The target is a YdhG-like domain-containing protein from Pseudomonadota.

Target sequence: MPRPDKTRFASHDQYIAAQTPTVQAILTEIQRRVETQVPEAVRCIGYNMPAFRRGKIFFYFAAFKKHIGIYPPVTADQALIASLAPFRGPKGNLSFRLDQPMPYELIAHVAEALAAQYCSDGSPPPRST

Starting binder: SEVEEDDEELLEEQLEILREYAEKNGASERAIRKILRAQRRLFREHMEFFDDEEILELIKKYN

Backbone model:
Amino acid sequence: MPRPDKTRFASHDQYIAAQTPTVQAILTEIQRRVETQVPEAVRCIGYNMPAFRRGKIFFYFAAFKKHIGIYPPVTADQALIASLAPFRGPKGNLSFRLDQPMPYELIAHVAEALAAQYCSDGSPPPRST
Amino acid sequence: SEVEEDDEELLEEQLEILREYAEKNGASERAIRKILRAQRRLFREHMEFFDDEEILELIKKYN
């Protein structure tokens, strides 16, 4: 009889509460930045990770032992992709080390770009900055 | 690398969750195998996940 290896989370709050205080602060700030940048974003859980949807899920974020992972990759904004180079792996996977300053403004731009990339539900495009 | 190992561990959790969702929605064992293979490829090549609507379409296609 198999046993579950991990808790199944029902909400952002439950997921965040399971983390260390340092990681809780990081995830809470990411959450705040995404909601500011994409005001219509709705919190959800996808694949047992905290995520945001605007119709479709466009942004997953998860805590690992030494980094924050953000999925899926940005593919449609070449200037943003260039800015992401220090954090971007070979397949576009994003990893933000916990022992380095967290680039919250850049992460907010990722959320905005992904919302535009994966959400074509008639929502207004992000405003120019 | 630790990031690659973390991504592979995440993929295995994703596949377990996907299998459970597909089973709940009436997928045959054949369809489940095809869907899991497709999700594994999608993640390993593009770091992307099928959403619920895409999974339901794949169940219809492969069932």

All structures and binding effects described here are computed predictions, not measurements.

## Mutant 1

I17E/F49A/I55T scores far below the starting design, the initial baseline. Binder loop residue Phe49 lies against the target's Tyr47, Met49, Tyr60 and Tyr71, whereas alanine only grazes Tyr47. In helix 1, Glu17 hydrogen-bonds to the Tyr47 backbone but gives up isoleucine's packing on target Arg8 and Asn48. Thr55 makes no lasting contact, and the binder shifts position. Lost hydrophobic contact is a likely cause, though no single mutation can be blamed.

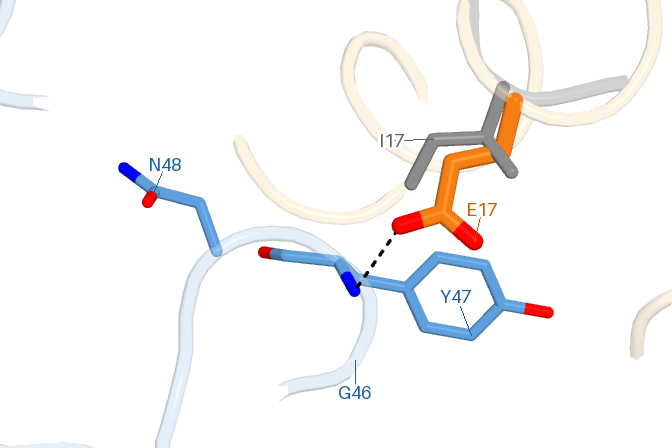
I17E beside target Gly46, Tyr47 and Asn48, with the old binder overlaid on the new pose (old side chain gray, new orange, target blue). Dashes in these pictures mark polar contacts in a single prediction; the text follows the consensus of the predictions, so the two can differ.

## Mutant 2

V3L reduces predicted binding. Near the start of the binder's first helix, valine rests on target His67 and Ser95, while leucine finds no stable partner. The site seems to suit valine's compact shape, and hydrophobicity alone is not enough.

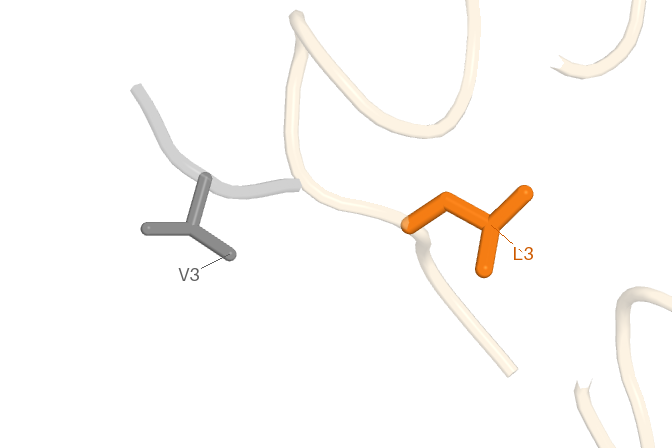
V3L, with the old binder overlaid on the new pose and no target residue near enough to draw.

## Mutant 3

With D6P/Q14I/F43S, the modelled interface deteriorates. Binder Pro6 still meets target Phe64 and His67, and Ile14 still meets Tyr47. In helix 2, Ser43 trades phenylalanine's packing on target Tyr71 for a backbone hydrogen bond to Lys91. The missing ring or proline's strain on helix 1 could be responsible.

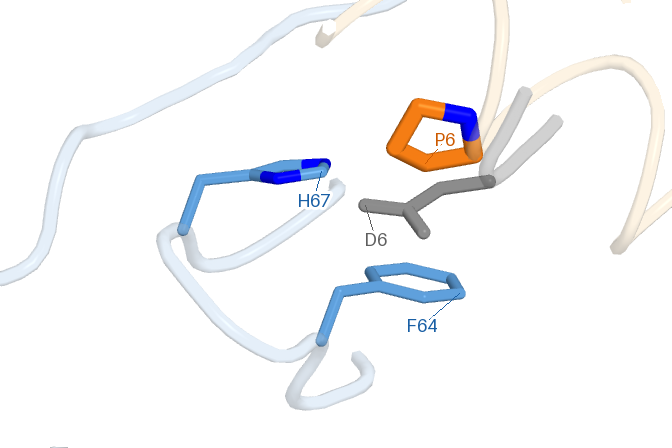
D6P with target Phe64 and His67.

## Mutant 4

D52P leaves predicted binding essentially unchanged, and is not kept. Neither residue at this position in the binder's third helix holds on to the target. Neighboring Asp51 swaps its salt bridge with target Lys56 for packing and a hydrogen bond to the Ile57 backbone, apparently an even exchange.

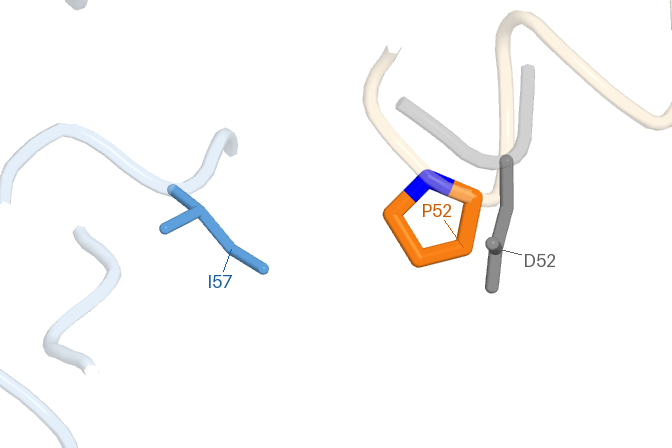
D52P near target Ile57.

## Mutant 5

V3H/D6Y/F50T is less likely to bind, by the model. Binder His3 only brushes target His67 and Ser95, although Tyr6 adds Lys65 to its contacts with Phe64 and His67. Thr50 preserves the loop's backbone hydrogen bond to target Tyr47. As with V3L, loosened packing at position 3 may contribute.

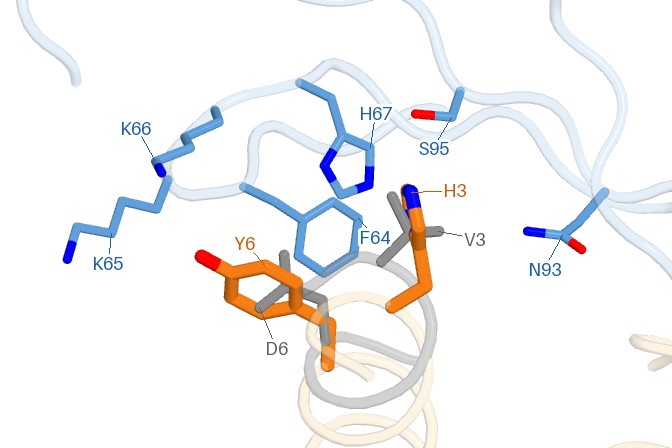
D6Y and V3H among target Phe64, Lys65, Lys66, His67, Asn93 and Ser95.

## Mutant 6

Predicted affinity decreases sharply with D6E/E13Y/H46Q. Binder Glu6 largely loses aspartate's contact with target Phe64 and His67. Tyr13 keeps the hydrogen bond to target Asn48 but loses the packing and salt bridge with Lys6, and position 46 remains at the fringe of Pro73. Binder Glu2 and Val3 also shed contacts, suggesting that the start of helix 1 comes loose.

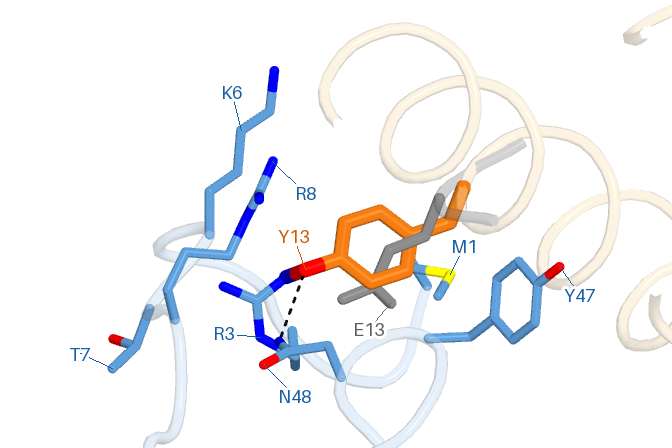
E13Y with nearby target residues, including Lys6, Arg8, Tyr47 and Asn48.

## Mutant 7

D7E scores level with the baseline, which stands. The longer side chain in helix 1 retains the hydrogen bond to target Tyr71, adds one to Asn93 and packs against both. Losses elsewhere may offset this: binder Phe43 leaves Tyr71, and Glu48 leaves target Tyr118.

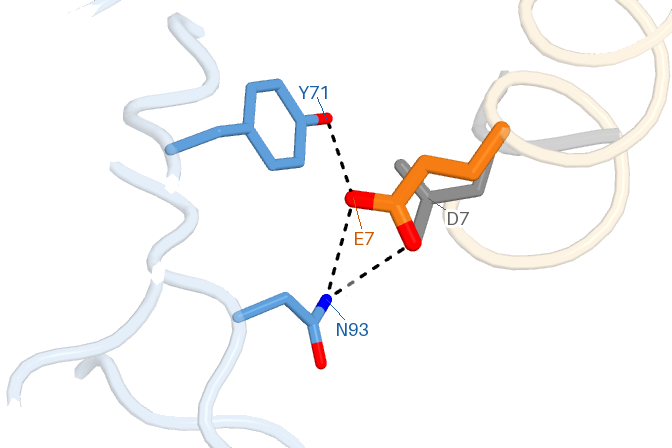
D7E with target Tyr71 and Asn93.

## Mutant 8

E13S has no appreciable effect on predicted binding and is not carried forward. Serine gives up both the salt bridge to target Lys6 and the hydrogen bond to Asn48, so these appear dispensable. The lost bridge is therefore unlikely to explain mutant 6 by itself.

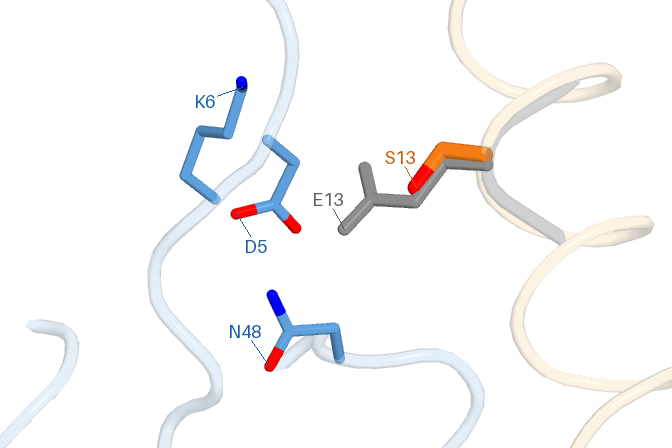
E13S near target Asp5, Lys6 and Asn48.

## Mutant 9

E20R lowers predicted affinity. Glu20, further along the binder's first helix, forms a salt bridge with target Arg8. Arginine puts a positive charge there instead, probably turning attraction into repulsion.

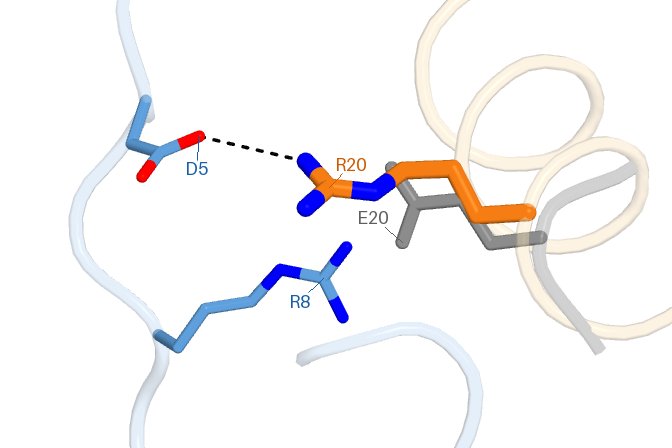
E20R near target Asp5 and Arg8.

## Mutant 10

Q39H improves predicted binding and becomes the baseline. In the binder's second helix, glutamine's hydrogen bond to target Tyr47 gives way to packing by the histidine ring, which may suit this aromatic partner better. Binder Asp51 also engages target Ile57 and Asp52 pairs with Arg53, while Leu10 and Phe43 lose contact with target Phe64 and Tyr71, respectively. The gain may thus be partly indirect.

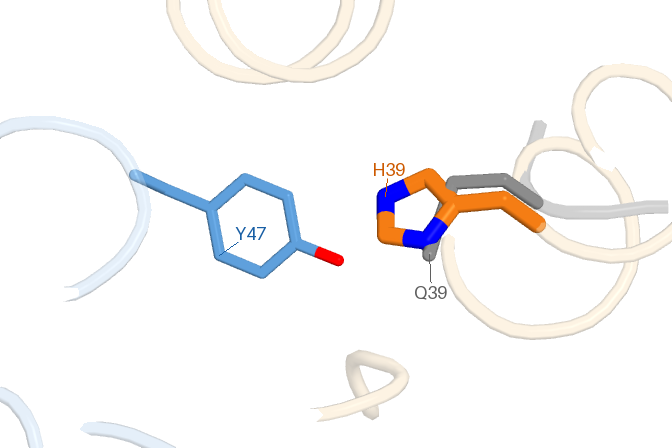
Q39H with target Tyr47.

## Mutant 11

Q14W scores below the new baseline. Glutamine in helix 1 packs on target Tyr47, and tryptophan extends this to Met49 and Tyr71. However, binder Glu2 stops packing on target Lys66, and Asp6 leaves Phe64 and His67. The bulky ring may gain its contacts by unseating the start of the helix.

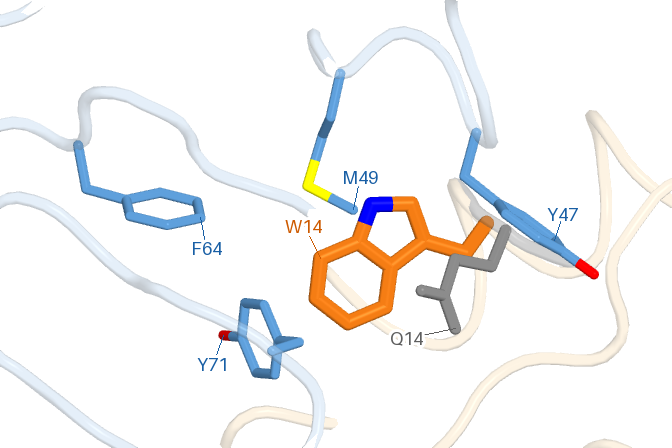
Q14W among target Tyr47, Met49, Phe64 and Tyr71.

## Mutant 12

Predicted binding is about the same with D51W, so the baseline stays. In the binder's loop, tryptophan keeps aspartate's contacts with target Ile57 and spreads onto Lys56, Tyr118, Pro124 and Pro125. Salt bridges from binder Asp52 and Glu53 to target Arg53 disappear, perhaps cancelling any benefit.

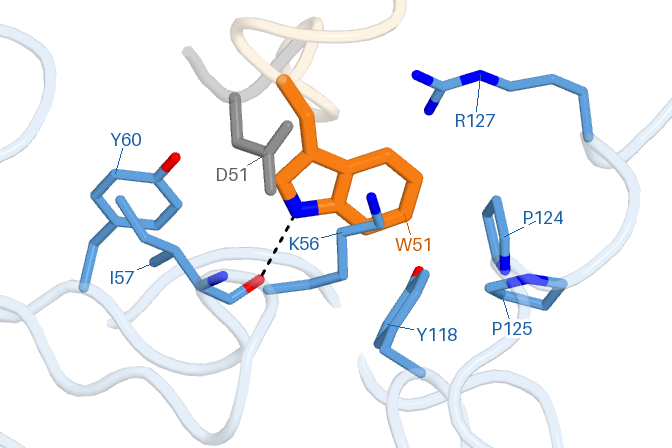
D51W with surrounding target residues, including Lys56, Ile57, Tyr118, Pro124 and Pro125.

## Mutant 13

The modelled interface deteriorates markedly with Q14Y. Tyrosine reaches target Met49 as well as Tyr47, while binder Asp51 and Asp52 lose target Ile57 and Arg53. These changes hardly explain so large a drop, but together with Q14W the result suggests that position 14 has little room for an aromatic ring.

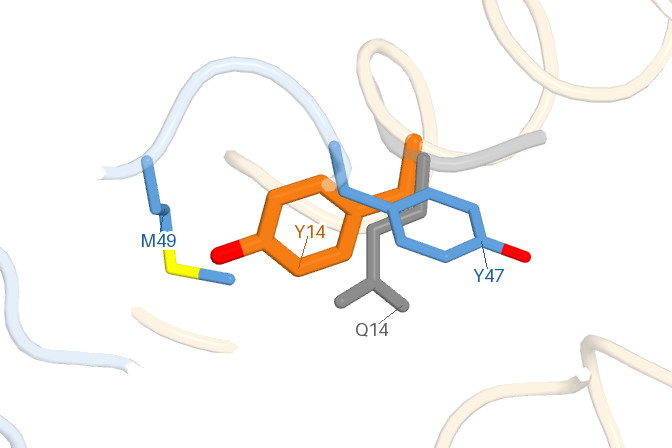
Q14Y with target Tyr47 and Met49.

## Mutant 14

E20D/E45D/F49R is much less likely to bind, by the model. Binder Asp20 preserves the salt bridge to target Arg8, and Asp45 just skims Lys91. Arg49 stays against target Tyr47 and Tyr60 and hydrogen-bonds to Tyr60 and the Ile57 backbone, but loses Met49 and Tyr71. A charge in this hydrophobic patch is the likeliest problem, although it is not tested alone.

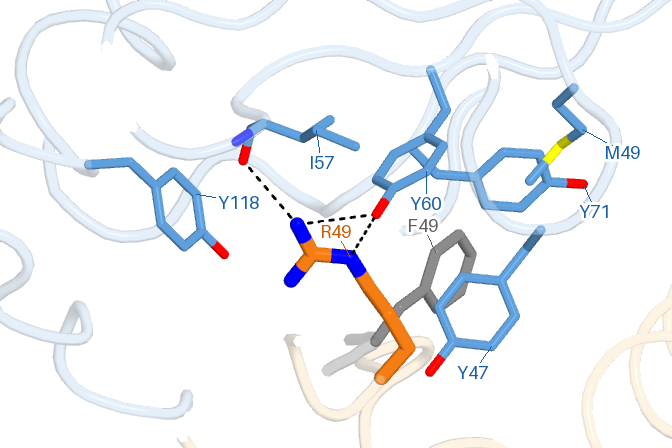
F49R among target Tyr47, Met49, Ile57, Tyr60, Tyr71 and Tyr118.

## Mutant 15

D7N/Q14L/D51S leaves predicted affinity roughly unchanged and is not adopted. Binder Asn7 keeps the hydrogen bond to target Tyr71 but not the baseline's bond to Asn93, and Leu14 packs on Tyr47 as glutamine does. Ser51 lets go of target Ile57 and only grazes Lys56. Positions 7 and 51 seem not to need their charge, and leucine appears to fit at 14.

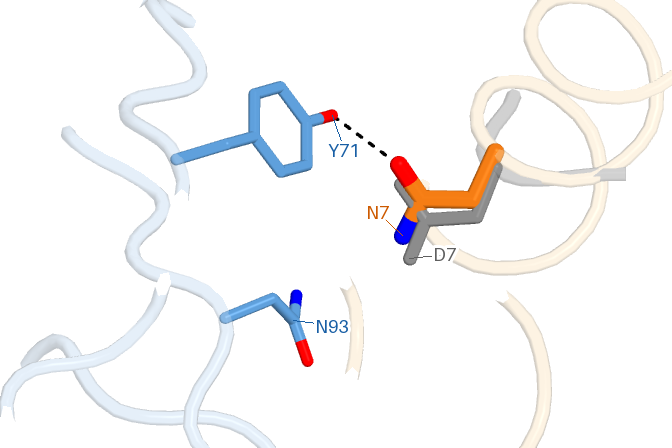
D7N with target Tyr71 and Asn93.

## Mutant 16

Predicted binding is reduced by E48G. Glycine removes the binder loop's hydrogen bond to target Tyr118, and the nearby contacts with target Ile57 and Arg53 also vanish. Either those losses or glycine's added flexibility could account for the result.

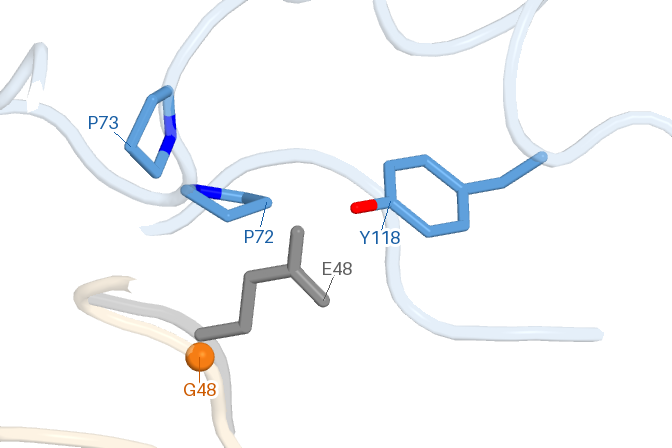
E48G near target Pro72, Pro73 and Tyr118.

## Mutant 17

Predicted affinity increases with M47F/E48R/F49M, which replaces the baseline. Binder Phe47 covers the same target residues as methionine (Tyr71, Pro73, Lys91 and Asn93), with a rigid ring that may fit them better. Binder Met49 keeps hydrophobic contact with target Tyr47 and Tyr60 but not with target Met49 or Tyr71. Binder Leu10 and Phe43 regain their packing on target Phe64 and Tyr71, respectively.

Binder Arg48 gives up the Tyr118 bond and sits near the like-charged target Lys56, and the contacts with Ile57 and Arg53 go too. Since E48G loses the same contacts, flexibility looks the better explanation for that earlier result. None of the present mutations can be credited individually.

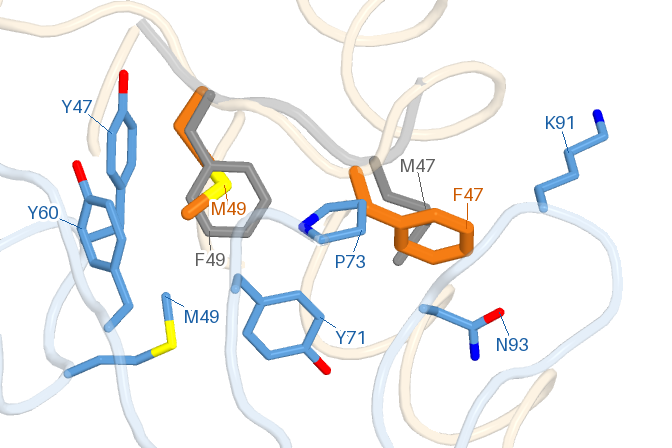
M47F and F49M among target Tyr47, Met49, Tyr60, Tyr71, Pro73, Lys91 and Asn93.

## The resulting design

The best design carries Q39H/M47F/E48R/F49M. It scores far above the start, and its interface is predicted with confidence.

Final binder: SEVEEDDEELLEEQLEILREYAEKNGASERAIRKILRAHRRLFREHFRMFDDEEILELIKKYN

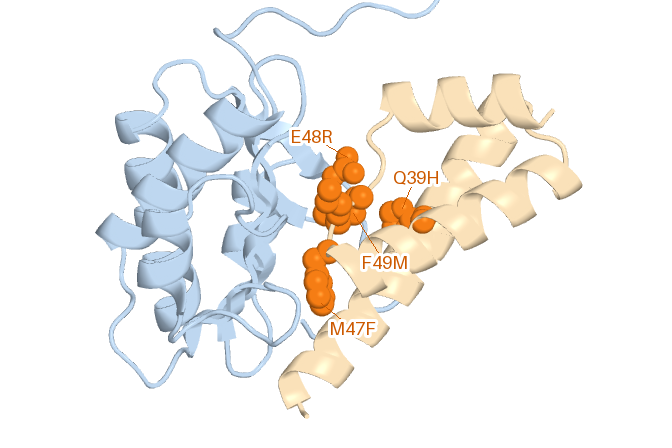
The final complex, with the target pale blue, the binder pale orange and side chains that differ from the start as orange spheres.

## What the target wants

The predictions favor close, largely hydrophobic packing around the target's Tyr47, Met49, Tyr60, Phe64 and Tyr71. The binder supplies this through Leu10, Ile17, Phe43 and its loop, where Phe47 with Met49 is the best-scoring pairing seen. Position 49 appears to need a sizeable nonpolar side chain, since alanine and arginine both occur in strongly disfavored mutants. Histidine at 39, against target Tyr47, is the only gain traced to a single mutation.

Along helix 1, the model prefers valine at 3 against target His67 and Ser95, and an acid at 20 facing Arg8. Aspartate is the safest choice at 6, and every variant at 7 keeps a hydrogen bond to target Tyr71. Binder positions 13, 51 and 52 tolerate some change without predicted gain.

The predictions argue against larger residues at binder position 3, aromatic rings at 14, positive charge at 20 and glycine at 48. Extra contacts alone are a poor guide, as they often come at the expense of others.